The starting design is a nanobody that sits against the strands and neighboring loops of large ribosomal subunit protein bL21 from Planctomycetota. Nothing here was measured: the structures and the effects on binding are all computational predictions.

Target sequence: MYAIITDGGKQYKVEEGQQLAIDYRGLKEGESLTFDRVLAVGSGDKVTLGAPMVDGASVSAEVVATTQGKKIDVMKMRRRKNSRIKNGHRALFTTIKISGIKS

Starting nanobody: ELQLVESGGGLVQAGGSLTVSCAASGFTFSEYVMGWSRQAPGKERELVAMILTIGLALYADTVEGRFTISRDNAKNTLYLQMNSLKPEDTAMYYCVAMDVNDYYRSPKGKAYWGQGTQVTVSG

This is the structural model for those sequences.
Amino acid sequence: MYAIITDGGKQYKVEEGQQLAIDYRGLKEGESLTFDRVLAVGSGDKVTLGAPMVDGASVSAEVVATTQGKKIDVMKMRRRKNSRIKNGHRALFTTIKISGIKS
Amino acid sequence: ELQLVESGGGLVQAGGSLTVSCAASGFTFSEYVMGWSRQAPGKERELVAMILTIGLALYADTVEGRFTISRDNAKNTLYLQMNSLKPEDTAMYYCVAMDVNDYYRSPKGKAYWGQGTQVTVSG
Repeated sequence: MYAIITDGGKQYKVEEGQQLAIDYRGLKEGESLTFDRVLAVGSGDKVTLGAPMVDGASVSAEVVATTQGKKIDVMKMRRRKNSRIKNGHRALFTTIKISGIKS
Repeated sequence: ELQLVESGGGLVQAGGSLTVSCAASGFTFSEYVMGWSRQAPGKERELVAMILTIGLALYADTVEGRFTISRDNAKNTLYLQMNSLKPEDTAMYYCVAMDVNDYYRSPKGKAYWGQGTQVTVSG
């Protein structure tokens, strides 16, 4: 069973028990999220498509951690005035675990 | 002004193939979830295919494996390739543009429809 959700201008295909990274939210481990903007739900051979939303559908998740993405560029040297001069900049993400899909 | 103009419908024999297309204008095409809906006489509209802004395509069970939705963001054009057509696929086919990002104004999103193109499958 999967769902397609839209959040923050992005679409995600999610399944129960899946972990995924979303944009940083400043939430603590164990906090709950609910996504109520569900575009589609798939279960076995059946697919329910929203027009645009699937009425009554939602996705529940819990925050697992705040994580760092891959370093974006590294070590471009500081000597080039128009290039990055420091190492270690990373985007922050909120890692969540999908706890349930209600359709 | 948002406009969706479908074309490519026609009469086709059962087992045949047909491509319908939708020319879109008046909005940023690449930012919309696009779809194809159909309505047979005496029946309700059925969304048969959806394609996300990231290019992931989804299909209703009734057309899975036979229909292929695609989008060309450079041409602002949506396509539906229909293969192995059956008489039951006879319907008016509508292009659908879905604004799913304006939560503040439309929490459930908003759909815009074209006028449709007729597909008739005989035999």

Numbering runs sequentially along each chain, not by an antibody scheme. In the binder's CDR2, Met50, Leu52 and Leu58 cover a hydrophobic patch formed by target Tyr2, Ile4 and Leu49, while Thr53 hydrogen-bonds to target Gln11. In CDR3, Val100 nestles among target Thr6, Leu39, Pro52 and Met53 and makes a backbone hydrogen bond to target Arg37. Each variant is built on, and compared with, the best design so far, called the template.

## Variant 1: K108R

The K108R change increases the binder's predicted affinity for the target. Lys108, in CDR3, only grazes target Pro52 and Met53. Arginine rests against that methionine, hydrogen-bonds to the backbone of target Asp36 and forms a salt bridge with target Asp55. The charge is unchanged, so the benefit probably comes from the guanidinium group's reach and spread of hydrogen-bond donors. This becomes the template.

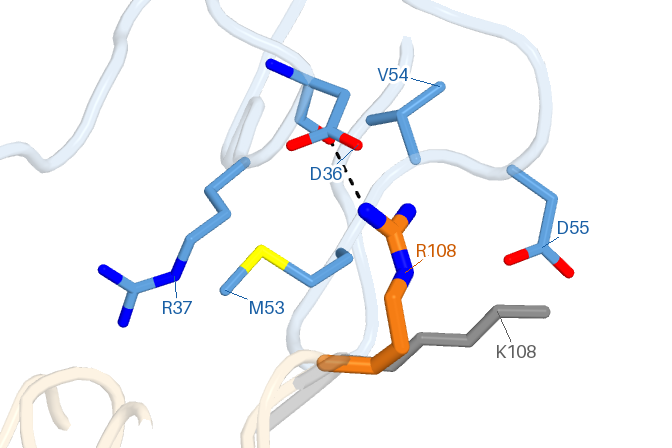
K108R beside target Asp36, Met53 and Asp55, with the old side chain gray, the new one orange and target residues blue. Only one of the repeated predictions is pictured each time, with dashes for its possible hydrogen bonds; the text follows the consensus of the predictions, so the two can differ.

## Variant 2: L58I

With L58I in place, the target is predicted to be engaged about as well as by the template. Binder Leu58 lies against target Tyr2, Ile4 and Leu49, and isoleucine keeps only the last. An equally large hydrophobic residue seems tolerable despite its smaller footprint, but the template keeps leucine.

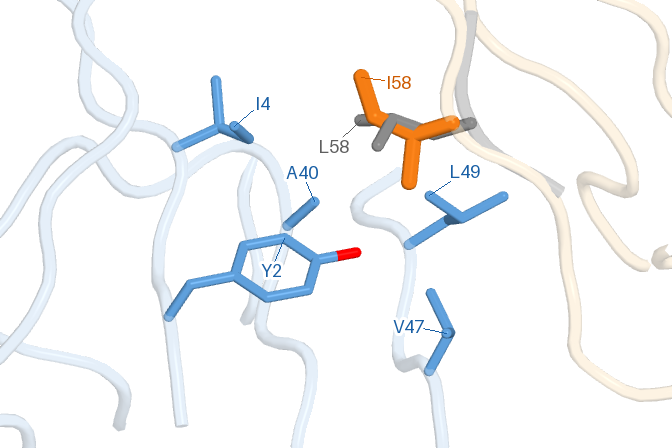
L58I near target Tyr2, Ile4 and Leu49.

## Variant 3: R108N+G109A

The R108N+G109A variant is predicted to bind far worse. The shorter, neutral Asn108 loses arginine's hold on target Asp36, Met53 and Asp55, while Ala109, like the glycine it replaces, merely brushes the target. Binder Val100 also parts from target Pro52. Losing arginine is the likely cause, though the pair doesn't isolate it.

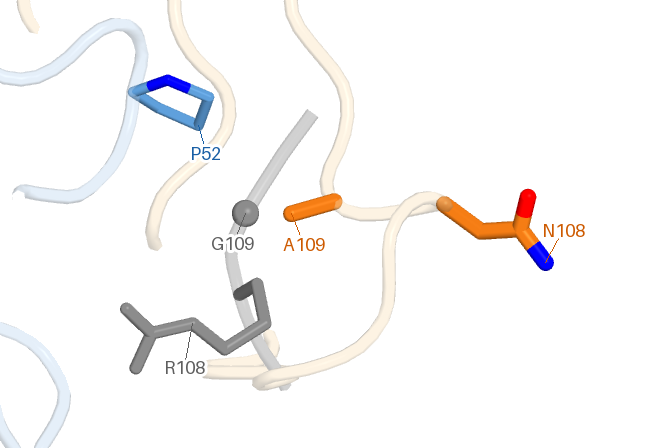
R108N+G109A near target Pro52, with the old binder laid onto the new pose.

## Variant 4: M50E+V100M

The computed verdict on M50E+V100M is strongly affinity-reducing. In the template, Met50 skims target Leu39, Leu49 and Gly50, and Val100 fills a largely nonpolar site. The variant cannot be placed reliably, so its contacts are unknown. A charge beside the leucines, a longer chain in valine's place, or both could be responsible.

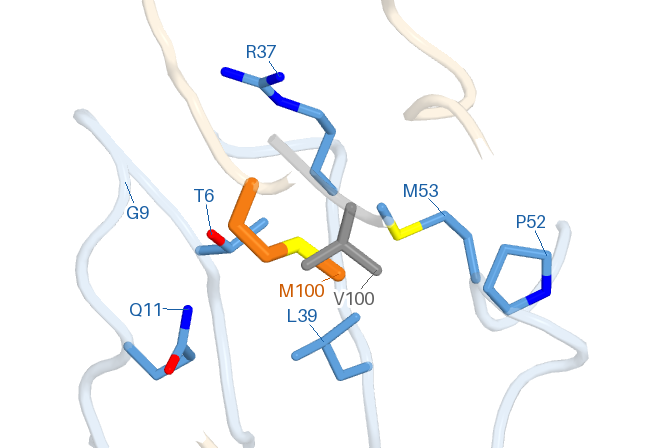
V100M among target Thr6, Arg37, Leu39, Pro52 and Met53.

## Variant 5: L58V+P107E

Introduced into the template, L58V+P107E produces a loss in predicted binding. The smaller Val58 keeps target Ile4 and Leu49 but not Tyr2, and Glu107 in CDR3 lacks proline's backbone hydrogen bond to target Arg37. Binder Tyr103 also leaves that arginine, and binder Arg108 loses its bond to target Asp36, suggesting a shifted loop. Binder Met50 gains contact with target Leu39, apparently too little to compensate.

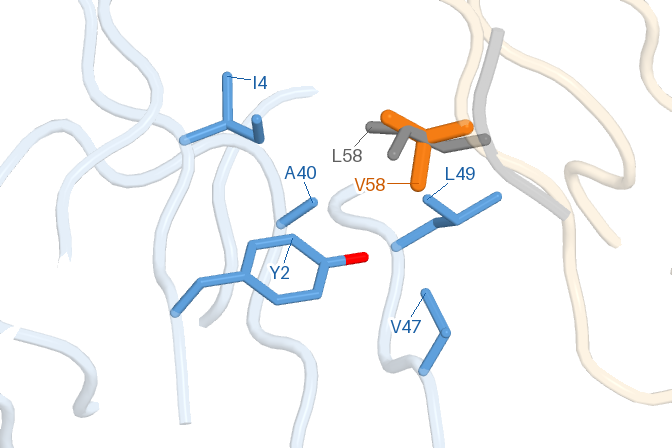
L58V near target Tyr2, Ile4 and Leu49.

## Variant 6: D102P

Following D102P, the binder is expected to hold the target less tightly. Asp102 in CDR3 has no lasting contact, and proline only just reaches target Arg37. Meanwhile, binder Val100 loses target Pro52 and binder Tyr103 loses target Arg37. Proline restricts the backbone and may bend the loop in a way that this template accommodates poorly.

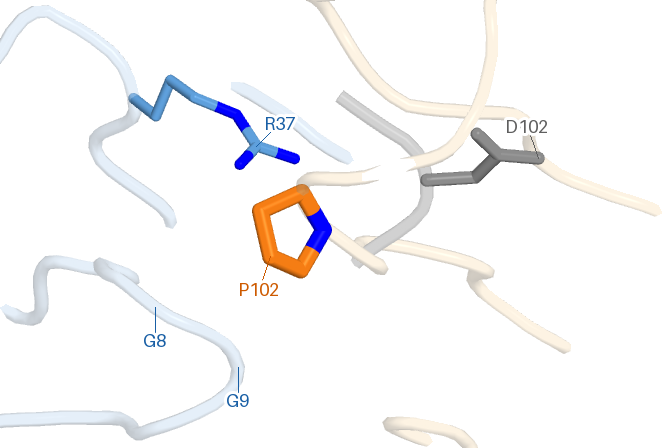
D102P near target Gly8, Gly9 and Arg37.

## Variant 7: L52Y+D102P

The L52Y+D102P change increases the binder's modelled affinity. Leu52 in CDR2 touches target Ile4 and Gln11, whereas the larger tyrosine spans Ile4 and Leu39. Binder Leu47, Ile54 and Leu56 gain contacts with target Ala51, Gln11 and Ile4, respectively, and binder Pro102 again only grazes target Arg37.

Since D102P alone is unfavorable, tyrosine probably drives the gain, by itself or in concert with proline. Its broad ring may seat CDR2 better on the hydrophobic strands. Both substitutions enter the template.

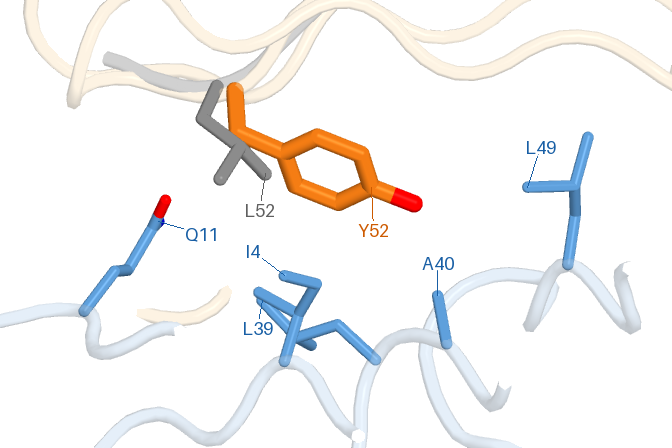
L52Y beside target Ile4, Gln11 and Leu39.

## Variant 8: V100E

With V100E in place, predicted engagement is far worse than the template's. Binder Val100 sits against target Leu39, Pro52 and Met53, and the glutamate variant has no dependable placement. Burying a carboxylate among these nonpolar groups would probably cost too much, even with target Arg37 nearby.

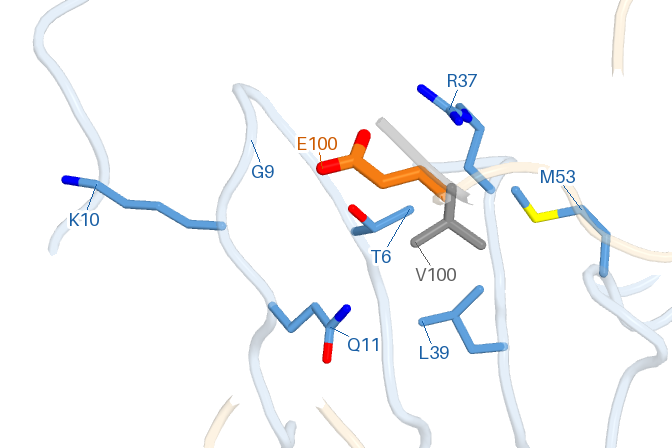
V100E laid onto the earlier design's pose, near target Thr6, Arg37, Leu39 and Met53.

## Variant 9: N101D

The N101D variant is predicted to bind about equally well. Asn101 in CDR3 hardly reaches target Arg37. Aspartate forms a salt bridge with it, hydrogen-bonds to target Thr6 and rests on target Gly9. The cost of stripping water from the charged groups may cancel these gains. The template keeps asparagine.

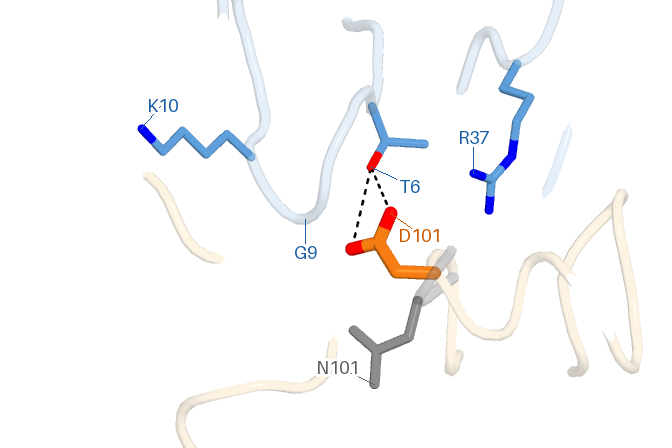
N101D beside target Thr6, Gly9 and Arg37.

## Variant 10: Y103K

The prediction for Y103K is affinity-enhancing. Neither tyrosine nor lysine at this CDR3 position holds a persistent target contact. Elsewhere, binder Val100 loses target Pro52 and Met53, and binder Arg108 loses its salt bridge to target Asp55. The contacts do not explain the improvement. Lys103 is carried forward.

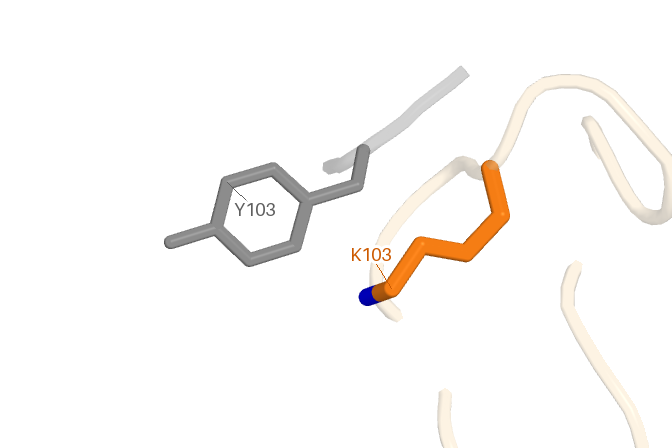
Y103K, with no target residue close enough to be drawn.

## Variant 11: V100H

Introduced into the template, V100H produces a large loss in computed binding. Histidine keeps valine's contacts with target Thr6 and Leu39 and adds hydrogen bonds to target Thr6 and Gln11, but the backbone bond to target Arg37 disappears. The bulkier, polar ring may push the loop out of position.

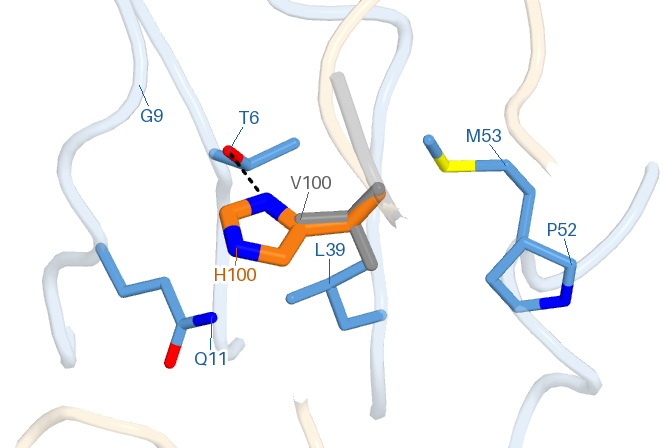
V100H among target Thr6, Gln11 and Leu39.

## Variant 12: V33T

Following V33T, the binder is expected to bind about as tightly as the template. Val33 in CDR1 lightly touches target Gln11 and Leu39. The similarly shaped threonine hydrogen-bonds to that glutamine, perhaps merely replacing a bond to water. Valine stays.

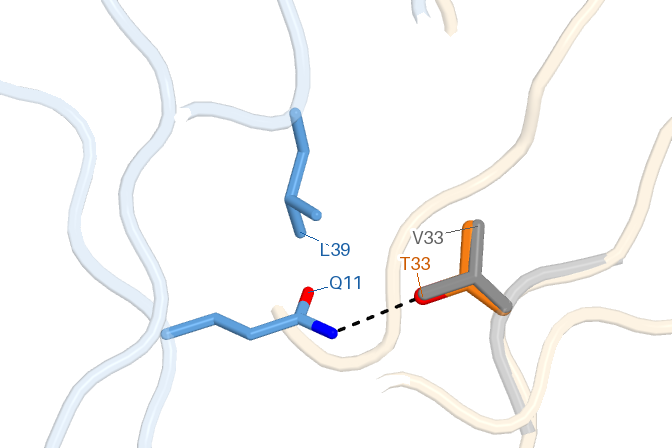
V33T beside target Gln11 and Leu39.

## Variant 13: T53S+L58Q

The T53S+L58Q change sharply decreases the binder's predicted affinity. In the template, Thr53 both hydrogen-bonds to and leans on target Gln11, while Leu58 covers target Tyr2, Val47 and Leu49. No trustworthy arrangement emerges for the variant. Serine removes a methyl group and glutamine brings an amide to a hydrophobic patch, so either could unsettle CDR2.

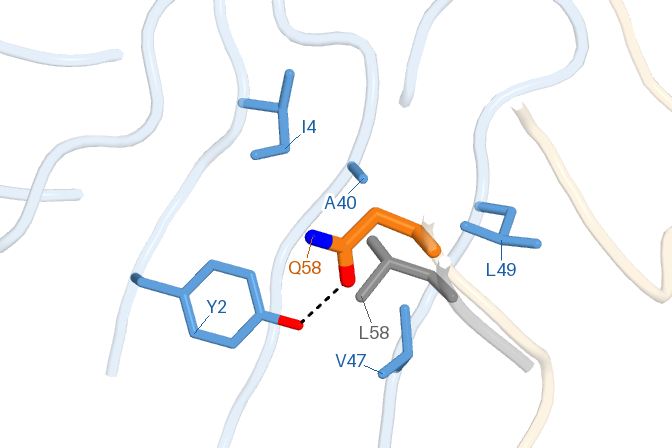
L58Q near target Tyr2, Val47 and Leu49.

## Variant 14: R108S

With R108S in place, the target is engaged far worse in the prediction. Serine gives up arginine's bond to the target Asp36 backbone and its contact with target Met53, only skimming target Ala51 and Pro52. Binder Val100 regains target Pro52 and Met53, while binder Pro102 slips off target Arg37. This single substitution suggests that arginine's reach matters even without the salt bridge.

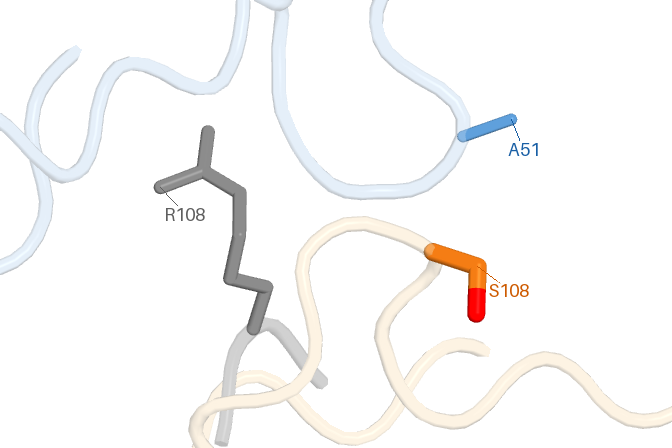
R108S near target Ala51, with the old binder laid onto the new pose.

## Variant 15: T53Q

The T53Q variant is predicted to bind far worse, although glutamine preserves threonine's kinds of contact with target Gln11. Binder Tyr52, Val100 and Pro102 lose target Ile4, Thr6 and Arg37, respectively. In exchange, binder Pro107 recovers its backbone bond to target Arg37, and binder Arg108 its salt bridge. The longer side chain may keep its partner only by shifting the rest of the interface.

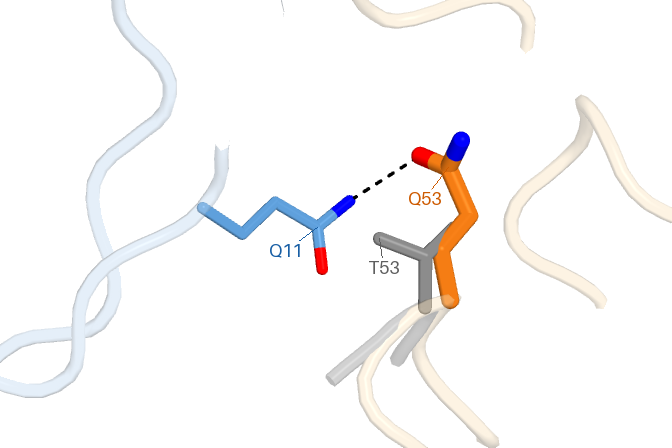
T53Q beside target Gln11.

## Variant 16: D99Y

D99Y comes out of the computation as strongly affinity-reducing. Asp99 in CDR3 has no stable target contact, and tyrosine only brushes target Pro52, yet binder Arg108 loses its bond to the target Asp36 backbone. Aspartate may support the loop's shape in a way that a bulky ring cannot.

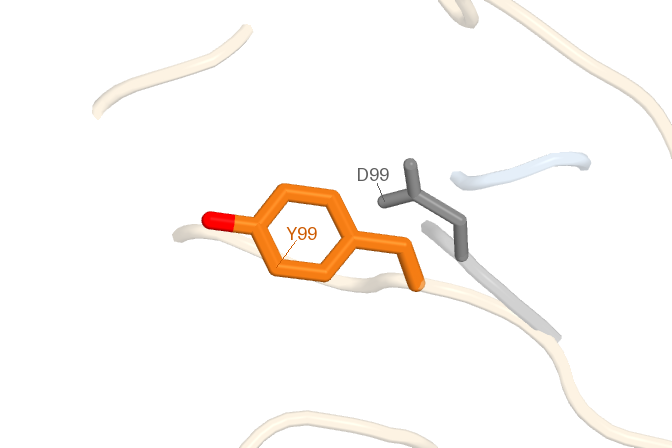
D99Y, with the old binder laid onto the new pose and no target residue close enough to be drawn.

## Variant 17: T53N+M98V

Introduced into the template, T53N+M98V produces a large loss in predicted binding. Binder Asn53 stays against target Gln11 and keeps the backbone hydrogen bond, but loses the side-chain one. Val98 in CDR3 touches target Ala51 and Pro52, as methionine does. The missing bond points toward position 53, though neither substitution is tested alone.

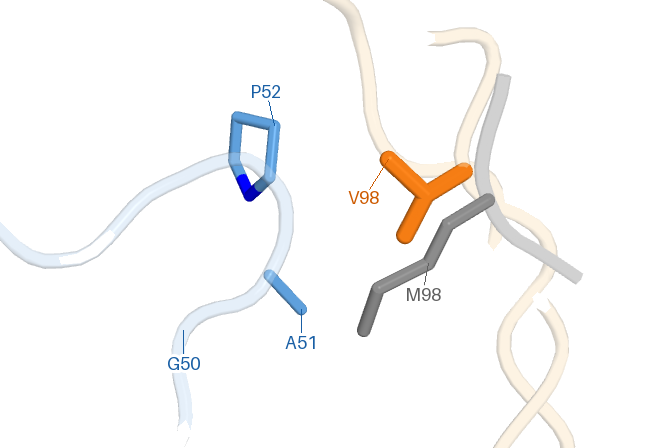
M98V beside target Gly50, Ala51 and Pro52.

## What this target wants

The best design is variant 10, which carries L52Y+D102P+Y103K+K108R. It is predicted to bind far better than the start, with a confidently modelled interface.

Final nanobody: ELQLVESGGGLVQAGGSLTVSCAASGFTFSEYVMGWSRQAPGKERELVAMIYTIGLALYADTVEGRFTISRDNAKNTLYLQMNSLKPEDTAMYYCVAMDVNPKYRSPRGKAYWGQGTQVTVSG

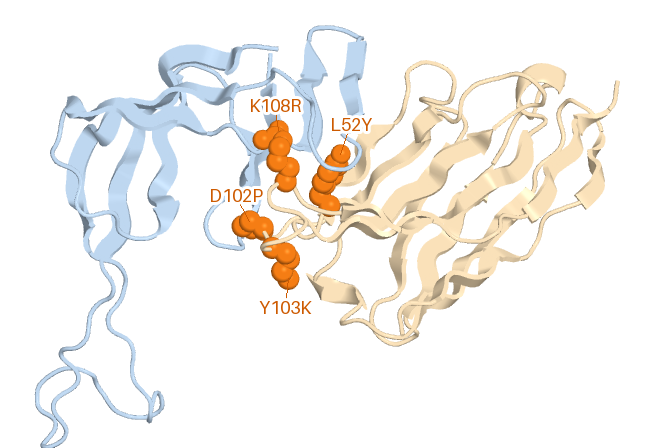
The final complex, with the target pale blue, the binder pale orange and side chains that differ from the start as orange spheres.

The predictions favor broad hydrophobic coverage of the target's strands. Binder Tyr52 lays a ring over target Ile4 and Leu39, supported by binder Leu47, Met50, Leu56 and Leu58 across the surrounding patch. Isoleucine is tolerated at binder position 58, while valine and glutamine appear only in unfavorable pairs. Binder position 53 does best with threonine, compact and hydrogen-bonded to target Gln11.

In CDR3, the predictions favor Met98 against target Ala51 and Pro52, a small nonpolar valine at 100 against target Thr6 and Leu39, and a long arginine at 108 reaching target Asp36 and Met53. Binder Asp99 and Lys103 are preferred despite lacking direct contacts, and Pro102 is supported only alongside Tyr52.

They argue against charge or bulk at binder position 100, short side chains at 108, a longer one at 53 and an aromatic ring at 99. Extra polar contacts, as at binder positions 33 and 101, bring no clear predicted gain.